# Fitting a minibinder to a Desulfovibrio AIG2 family protein

How do you grip a surface where greasy side chains sit beside backbone groups that need hydrogen bonds? That was the problem posed by this site on an AIG2 family protein from Desulfovibrio. Every structure and binding effect here was computed, not measured.

The target: MSSPFRLFVYGTLKQGGEYHDRFCSDAVAVIPCLVQGRIFERPEGYPTLFVPPGIILAHGTADREADAARCNDPVPPHLSPQSYLEACPPWGHVFGQLMLFRKALPHMERLDALEDFFPGKPSMYERVLVPVWSQGQLLASWTYVSPHSHRFESDCRT

The starting binder, 65 residues long: MSEEERRRVEELAQQLKLIMRTADGNFNAEDAVALLKSMGATDEQLAVIRRENPEEFAELERRRR

Backbone model:
Amino acid sequence: MSSPFRLFVYGTLKQGGEYHDRFCSDAVAVIPCLVQGRIFERPEGYPTLFVPPGIILAHGTADREADAARCNDPVPPHLSPQSYLEACPPWGHVFGQLMLFRKALPHMERLDALEDFFPGKPSMYERVLVPVWSQGQLLASWTYVSPHSHRFESDCRT
Amino acid sequence: MSEEERRRVEELAQQLKLIMRTADGNFNAEDAVALLKSMGATDEQLAVIRRENPEEFAELERRRR
């Protein structure tokens, strides 16, 4: 039986967005939430999420069932709901939706294909597990980010 | 309202103000209402928060998607 999983979305996958009905209509809950990060618009017009490398809890793998089970991992105790809302420039918070799915498969496979995420290989986006602030608490959730977030933070730490 | 409800209203308003300072500039009034409702704010509490924080909601209303 496929594990449930959580997905943070902010662009075309949001409720009312261009791709939501194709990829997310099976979500059993859609909840307002925040993630530490920034949106940068690509030249093609696609919004791209960048997150602080320090909040990445796990990197996506080819074992999507095991990845889905990581949503049950506790958020590390050094991250509190209150401290998570404090910005650390150049970062801020991205408002979006936390989506809950009863079964990770086939949804994670379809989402990985949509985002061109190829585990262990160069990819357009990377699937990462991050803390998401929702309803005053932090929950572990998957999301798709730029694989270049580390460069963004490095350039700003001068 | 009760002392408990007053404290909750003040907590919600303080959290909204913190989020407004750090959120993407596209975070608007509709988003703020959805967020507060997801945190358990009742329609009565939302009305109080809006009435007691007029400058914040004026700023949020200026933001468009």

Each mutant was built on the best design so far, and its mutations were carried forward only if it did better.

## 1. Positions 24 and 35

What aspartate 24 to glutamate with leucine 35 to arginine did, basically, was sharply reduce predicted binding. The binder's loop residue Asp24 had shared a backbone hydrogen bond with target His93, and Leu35, in helix 2, had rested on target Phe95. The mutant could not be placed reliably, so its contacts were unknown.

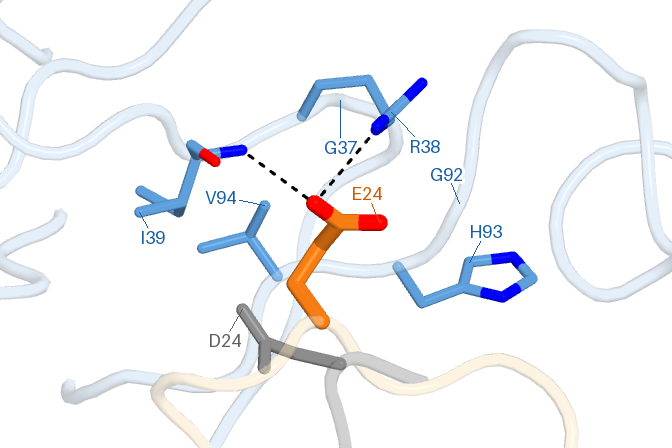
Aspartate 24 to glutamate near target Ile39 and His93, with the old side chain gray, the new orange and the target blue. The close-ups each come from a single predicted structure, whose polar contacts are dashed; the discussion ignores those that don't recur across predictions.

## 2. Positions 22, 27, 34 and 38

The predicted effect of threonine 22 to glutamine, phenylalanine 27 to histidine, alanine 34 to valine and serine 38 to threonine was a large reduction in binding. Thr22, in helix 1, had both touched and hydrogen-bonded to target His93, and longer glutamine may not have fitted. No dependable complex emerged to check that.

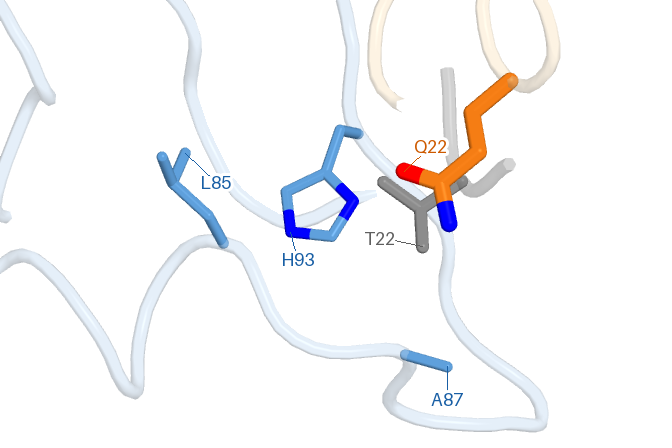
Threonine 22 to glutamine near target Leu85, Ala87 and His93.

## 3. Positions 15, 19, 22 and 38

Glutamine 15 to valine, isoleucine 19 to methionine, threonine 22 to serine and serine 38 to aspartate seemed to hurt predicted binding badly. Ile19, in helix 1, had nestled against target Leu34, Leu85 and Trp133. Flexible methionine may have suited that patch less, though the new arrangement was unresolved.

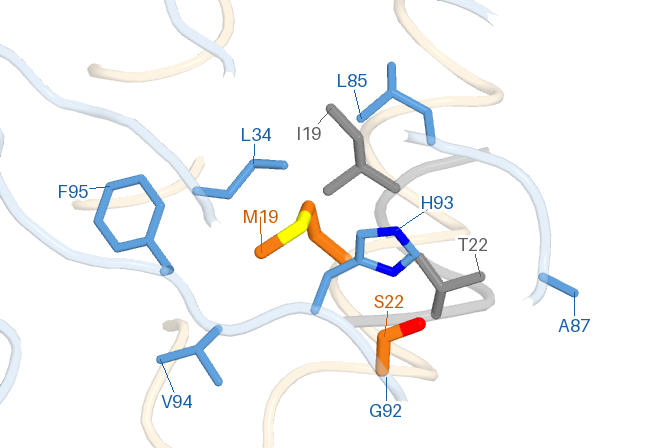
Threonine 22 to serine and isoleucine 19 to methionine near target Leu34 and His93.

## 4. Positions 27, 34, 35 and 38

With phenylalanine 27 to aspartate, alanine 34 to methionine, leucine 35 to alanine and serine 38 to glutamate, the modelled hold was far looser, its geometry uncertain. Phe27, in the loop, and Leu35 had both covered target Phe95. A carboxylate and a methyl group were probably poor substitutes.

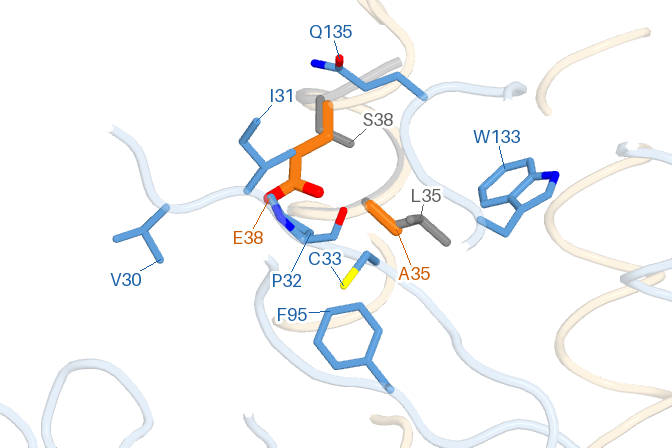
Serine 38 to glutamate and leucine 35 to alanine, overlaid on the earlier pose near target Pro32 and Phe95.

## 5. Positions 19 and 38

The mutant with isoleucine 19 to valine and serine 38 to alanine performed far worse in prediction, finding no clear position. Ser38, in helix 2, had touched target Pro32 and hydrogen-bonded through backbone to target Gln135. Both mutations trimmed contacting side chains, and either could have mattered.

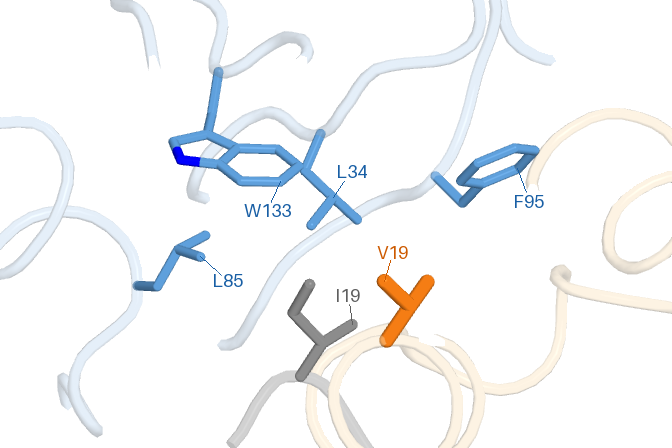
Isoleucine 19 to valine near target Leu34, Leu85 and Trp133.

## 6. Positions 35 and 38

Leucine 35 to phenylalanine with serine 38 to alanine was predicted to be detrimental to binding. An aromatic ring might seem a natural replacement beside target Phe95, but it is broader and stiffer than leucine. With the placement unsettled, a misfit remained a guess.

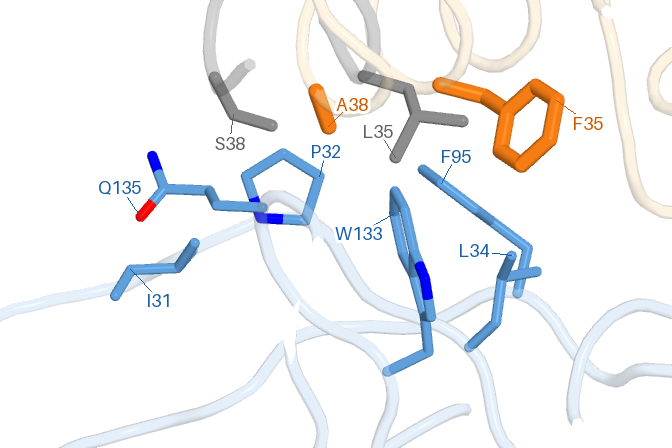
Leucine 35 to phenylalanine and serine 38 to alanine near target Pro32 and Phe95.

## 7. Positions 19 and 27

What isoleucine 19 to lysine with phenylalanine 27 to valine did was cut predicted binding steeply. No trustworthy structure resulted, but lysine likely brought a charge to the target's greasy Leu34 patch, while valine offered target Phe95 less surface.

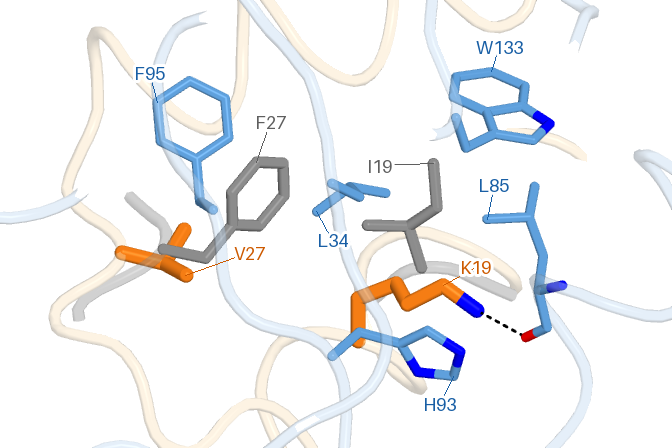
Isoleucine 19 to lysine and phenylalanine 27 to valine near target Leu34 and Phe95.

## 8. Positions 35 and 65

The effect of leucine 35 to isoleucine with arginine 65 to histidine was a drop in predicted binding, with no reliable fit. The binder's terminal Arg65 had made no lasting contact, so suspicion fell on position 35. Isoleucine branches nearer the backbone than leucine, so shape may have mattered beside target Phe95.

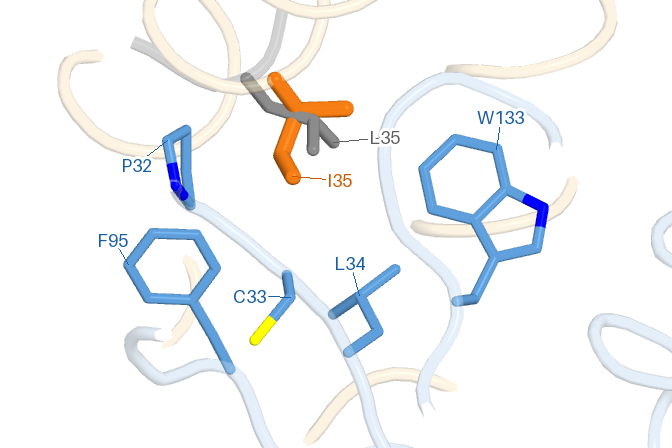
Leucine 35 to isoleucine near target Pro32 and Phe95.

## 9. Positions 19 and 23

Isoleucine 19 to valine with alanine 23 to glutamate appeared to hurt predicted binding severely. Ala23, in the loop, had only grazed target His93. Adding charge there and shortening Ile19 were both possible causes, and the uncertain model could not separate them.

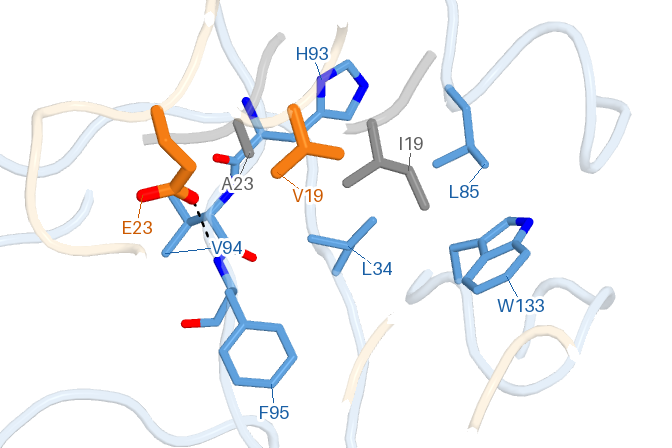
Isoleucine 19 to valine and alanine 23 to glutamate near target Leu34 and His93.

## 10. Positions 34 and 35

After alanine 34 to glycine and leucine 35 to lysine, the computed hold was much looser and the orientation unclear. Ala34 had brushed target Pro32. Glycine may have weakened helix 2, while lysine replaced a hydrocarbon partner of target Phe95 with a charged one.

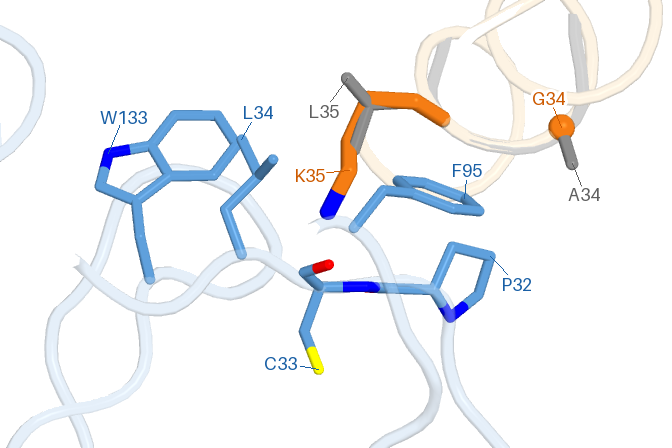
Leucine 35 to lysine and alanine 34 to glycine, overlaid on the earlier pose near target Pro32 and Phe95.

## 11. Positions 35, 39, 41 and 48

The mutant with leucine 35 to glutamine, methionine 39 to tryptophan, alanine 41 to leucine and valine 48 to isoleucine performed much worse in prediction. Met39, in helix 2, had leaned on target Trp133, while positions 41 and 48 had no regular partners. Tryptophan may have crowded that spot, but no credible complex showed it.

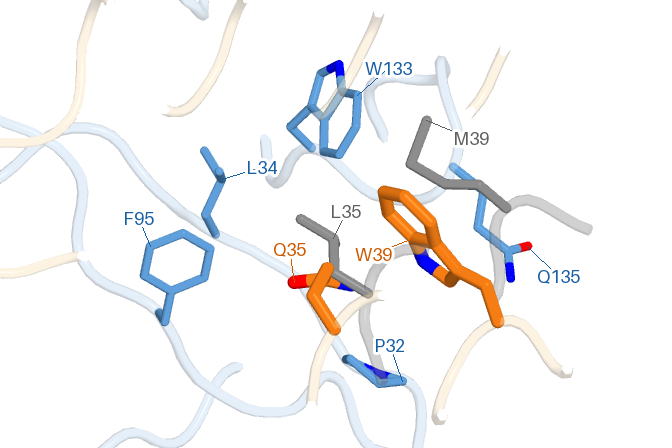
Leucine 35 to glutamine and methionine 39 to tryptophan near target Phe95 and Trp133.

## 12. Positions 22 and 27

Threonine 22 to tyrosine with phenylalanine 27 to tryptophan was predicted to be highly detrimental, leaving the binder's position in doubt. Both mutations added bulk, and tyrosine's ring could have obstructed the close approach that Thr22 had made to target Ala87 and His93.

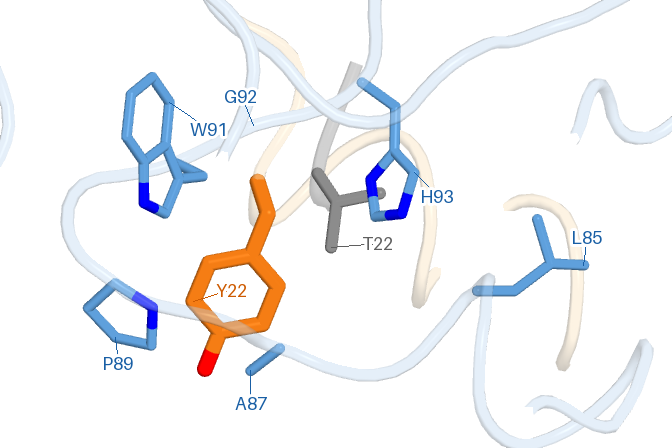
Threonine 22 to tyrosine near target Ala87 and His93.

## 13. Positions 18 and 34

What leucine 18 to isoleucine with alanine 34 to tyrosine did was reduce predicted binding. Tyr34 made fuller contact with target Pro32, but position 18, in helix 1, lost target Leu85, and the binder shifted. The added contact apparently did not pay for the rearrangement.

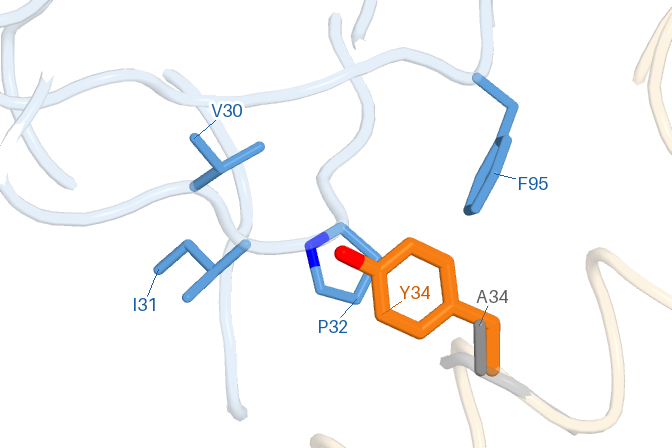
Alanine 34 to tyrosine near target Pro32 and Phe95.

## 14. Positions 22, 24, 31 and 39

The effect of threonine 22 to serine, aspartate 24 to threonine, aspartate 31 to tryptophan and methionine 39 to valine was a steep fall in predicted binding. The original residues had met target His93, Phe95 and Trp133. Serine kept a hydroxyl but lacked threonine's methyl, a possible cost that the unresolved complex could not confirm.

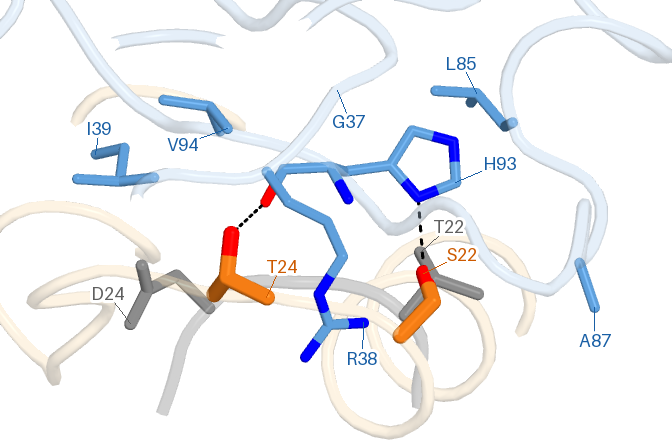
Threonine 22 to serine and aspartate 24 to threonine near target Ala87 and His93.

## 15. Positions 19, 27, 34 and 65

Isoleucine 19 to leucine, phenylalanine 27 to isoleucine, alanine 34 to glutamine and arginine 65 to isoleucine seemed to hurt predicted binding greatly. The side chains that had faced target Leu34 and Phe95 stayed hydrophobic, yet no convincing fit appeared. Greasiness alone was perhaps not enough.

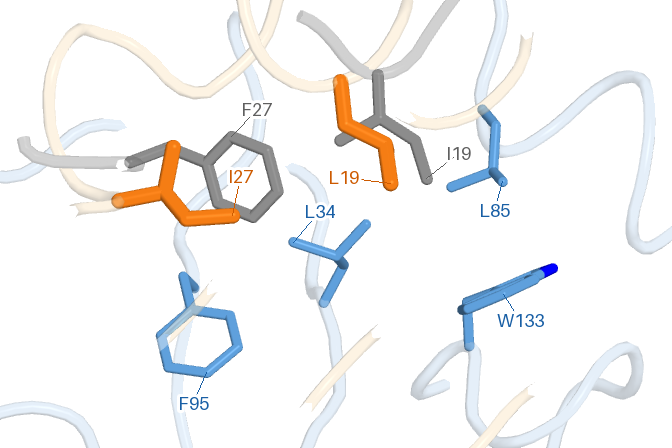
Isoleucine 19 to leucine and phenylalanine 27 to isoleucine near target Leu34 and Phe95.

## 16. Positions 23 and 34

With alanine 23 to asparagine and alanine 34 to valine, the predicted hold was far looser and the placement unreliable. These alanines had only skimmed target His93 and Pro32, respectively, so the old contacts did not explain so large a loss.

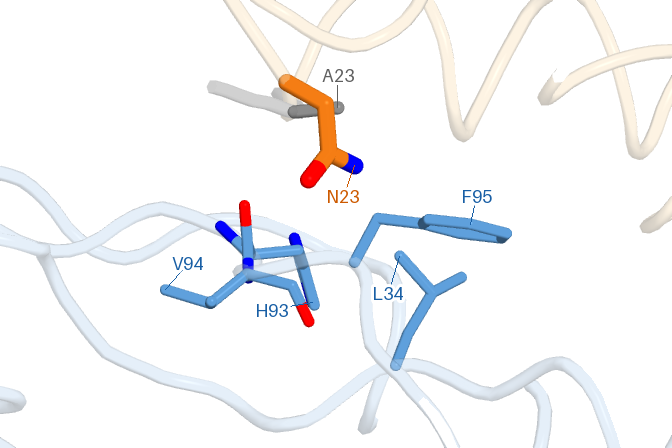
Alanine 23 to asparagine, overlaid on the earlier pose near target His93 and Val94.

## 17. Positions 19 and 35

The mutant with isoleucine 19 to valine and leucine 35 to glutamine performed worse in prediction than the best design so far, still the original. The binder shifted: Val19 traded target Leu85 for Phe95, and Gln35 met target Pro32 instead of Phe95. Thr22 moved onto target Leu34 and Leu85, losing its hydrogen bonds to His93, which probably outweighed the new packing.

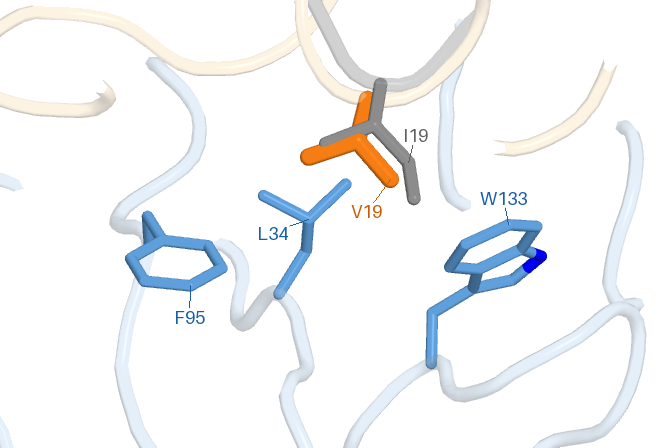
Isoleucine 19 to valine near target Leu34, Phe95 and Trp133, with the old binder overlaid on the new pose.

## 18. Positions 23 and 31

Alanine 23 to threonine with aspartate 31 to histidine was predicted to be beneficial, and both were carried forward. Thr23 pressed against target His93, which alanine had only grazed. His31, in helix 2, kept the contact with target Phe95, offering a ring in place of a carboxylate. Either could have helped, even though Asp24 lost its backbone hydrogen bond to target His93.

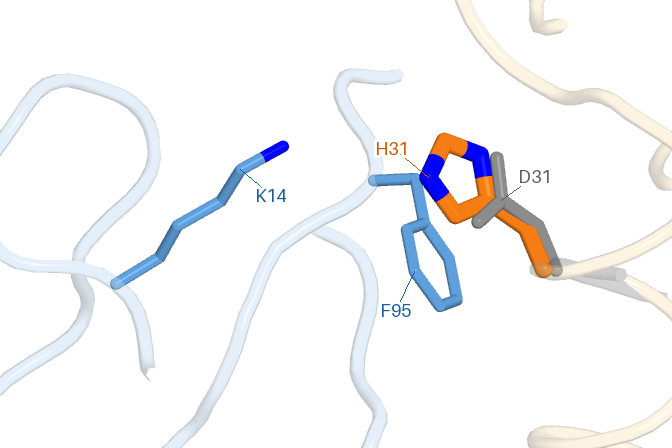
Aspartate 31 to histidine near target Lys14 and Phe95.

## 19. Positions 18, 25, 27 and 48

What leucine 18 to alanine, glycine 25 to aspartate, phenylalanine 27 to methionine and valine 48 to alanine did was boost predicted binding, and all were kept. Met27 stayed on target Phe95, while Ala18 let go of target Leu85, and positions 25 and 48 remained without steady partners.

The binder's Asp24 regained its backbone bond to target His93 and, with Asn26, reached target Ile39. A better-seated loop may have outweighed the losses: Thr22's packing against target His93, Leu35's against Phe95, and Ser38's hydrogen bond to Gln135. No single mutation could take the credit.

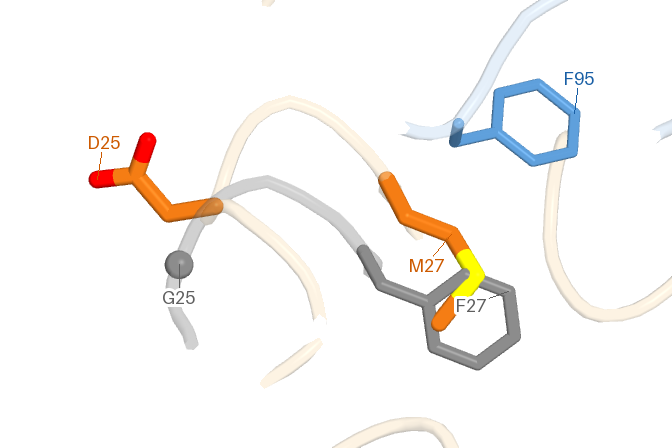
Phenylalanine 27 to methionine and glycine 25 to aspartate, with target Phe95.

## What the target wanted

Mutant 19 was the overall best, predicted to bind far better than the start, with a confidently modelled interface.

Its sequence: MSEEERRRVEELAQQLKAIMRTTDDNMNAEHAVALLKSMGATDEQLAAIRRENPEEFAELERRRR

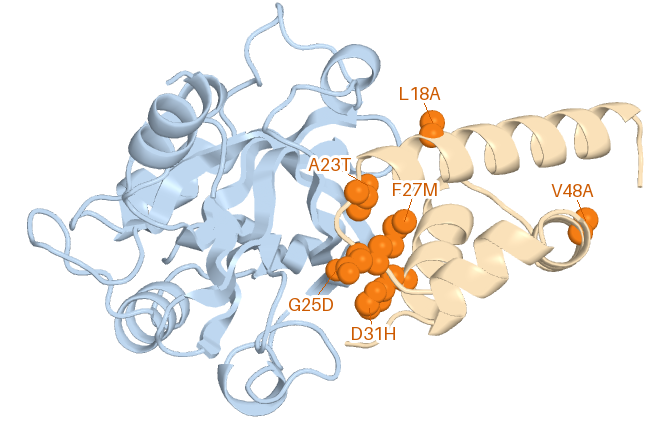
The final complex, with the target pale blue, the binder pale orange and the changed side chains as orange spheres.

The predictions favored a binder loop lying closely along the target's strand from His93 to Phe95. Compact, polar Thr22 and Asp24 hydrogen-bonded to target His93, Thr23 packed against His93 and Val94, and Asn26 bonded to the backbone of Phe95. A flexible hydrophobic Met27 and the ring of His31 covered that phenylalanine.

Around this, the predictions favored keeping hydrophobic Ile19 on target Leu34 and Met39 on target Trp133, with Leu35 and the small Ala34 and Ser38 against target Pro32. Contacts with target Leu85 and Gln135 appeared dispensable.

Because mutations always came in groups, the warnings were tentative. The predictions disfavored replacing Ile19, Thr22 or Leu35, even with close relatives, putting charge at positions 19, 27 or 35, and adding bulky rings at 22, 34 or 39.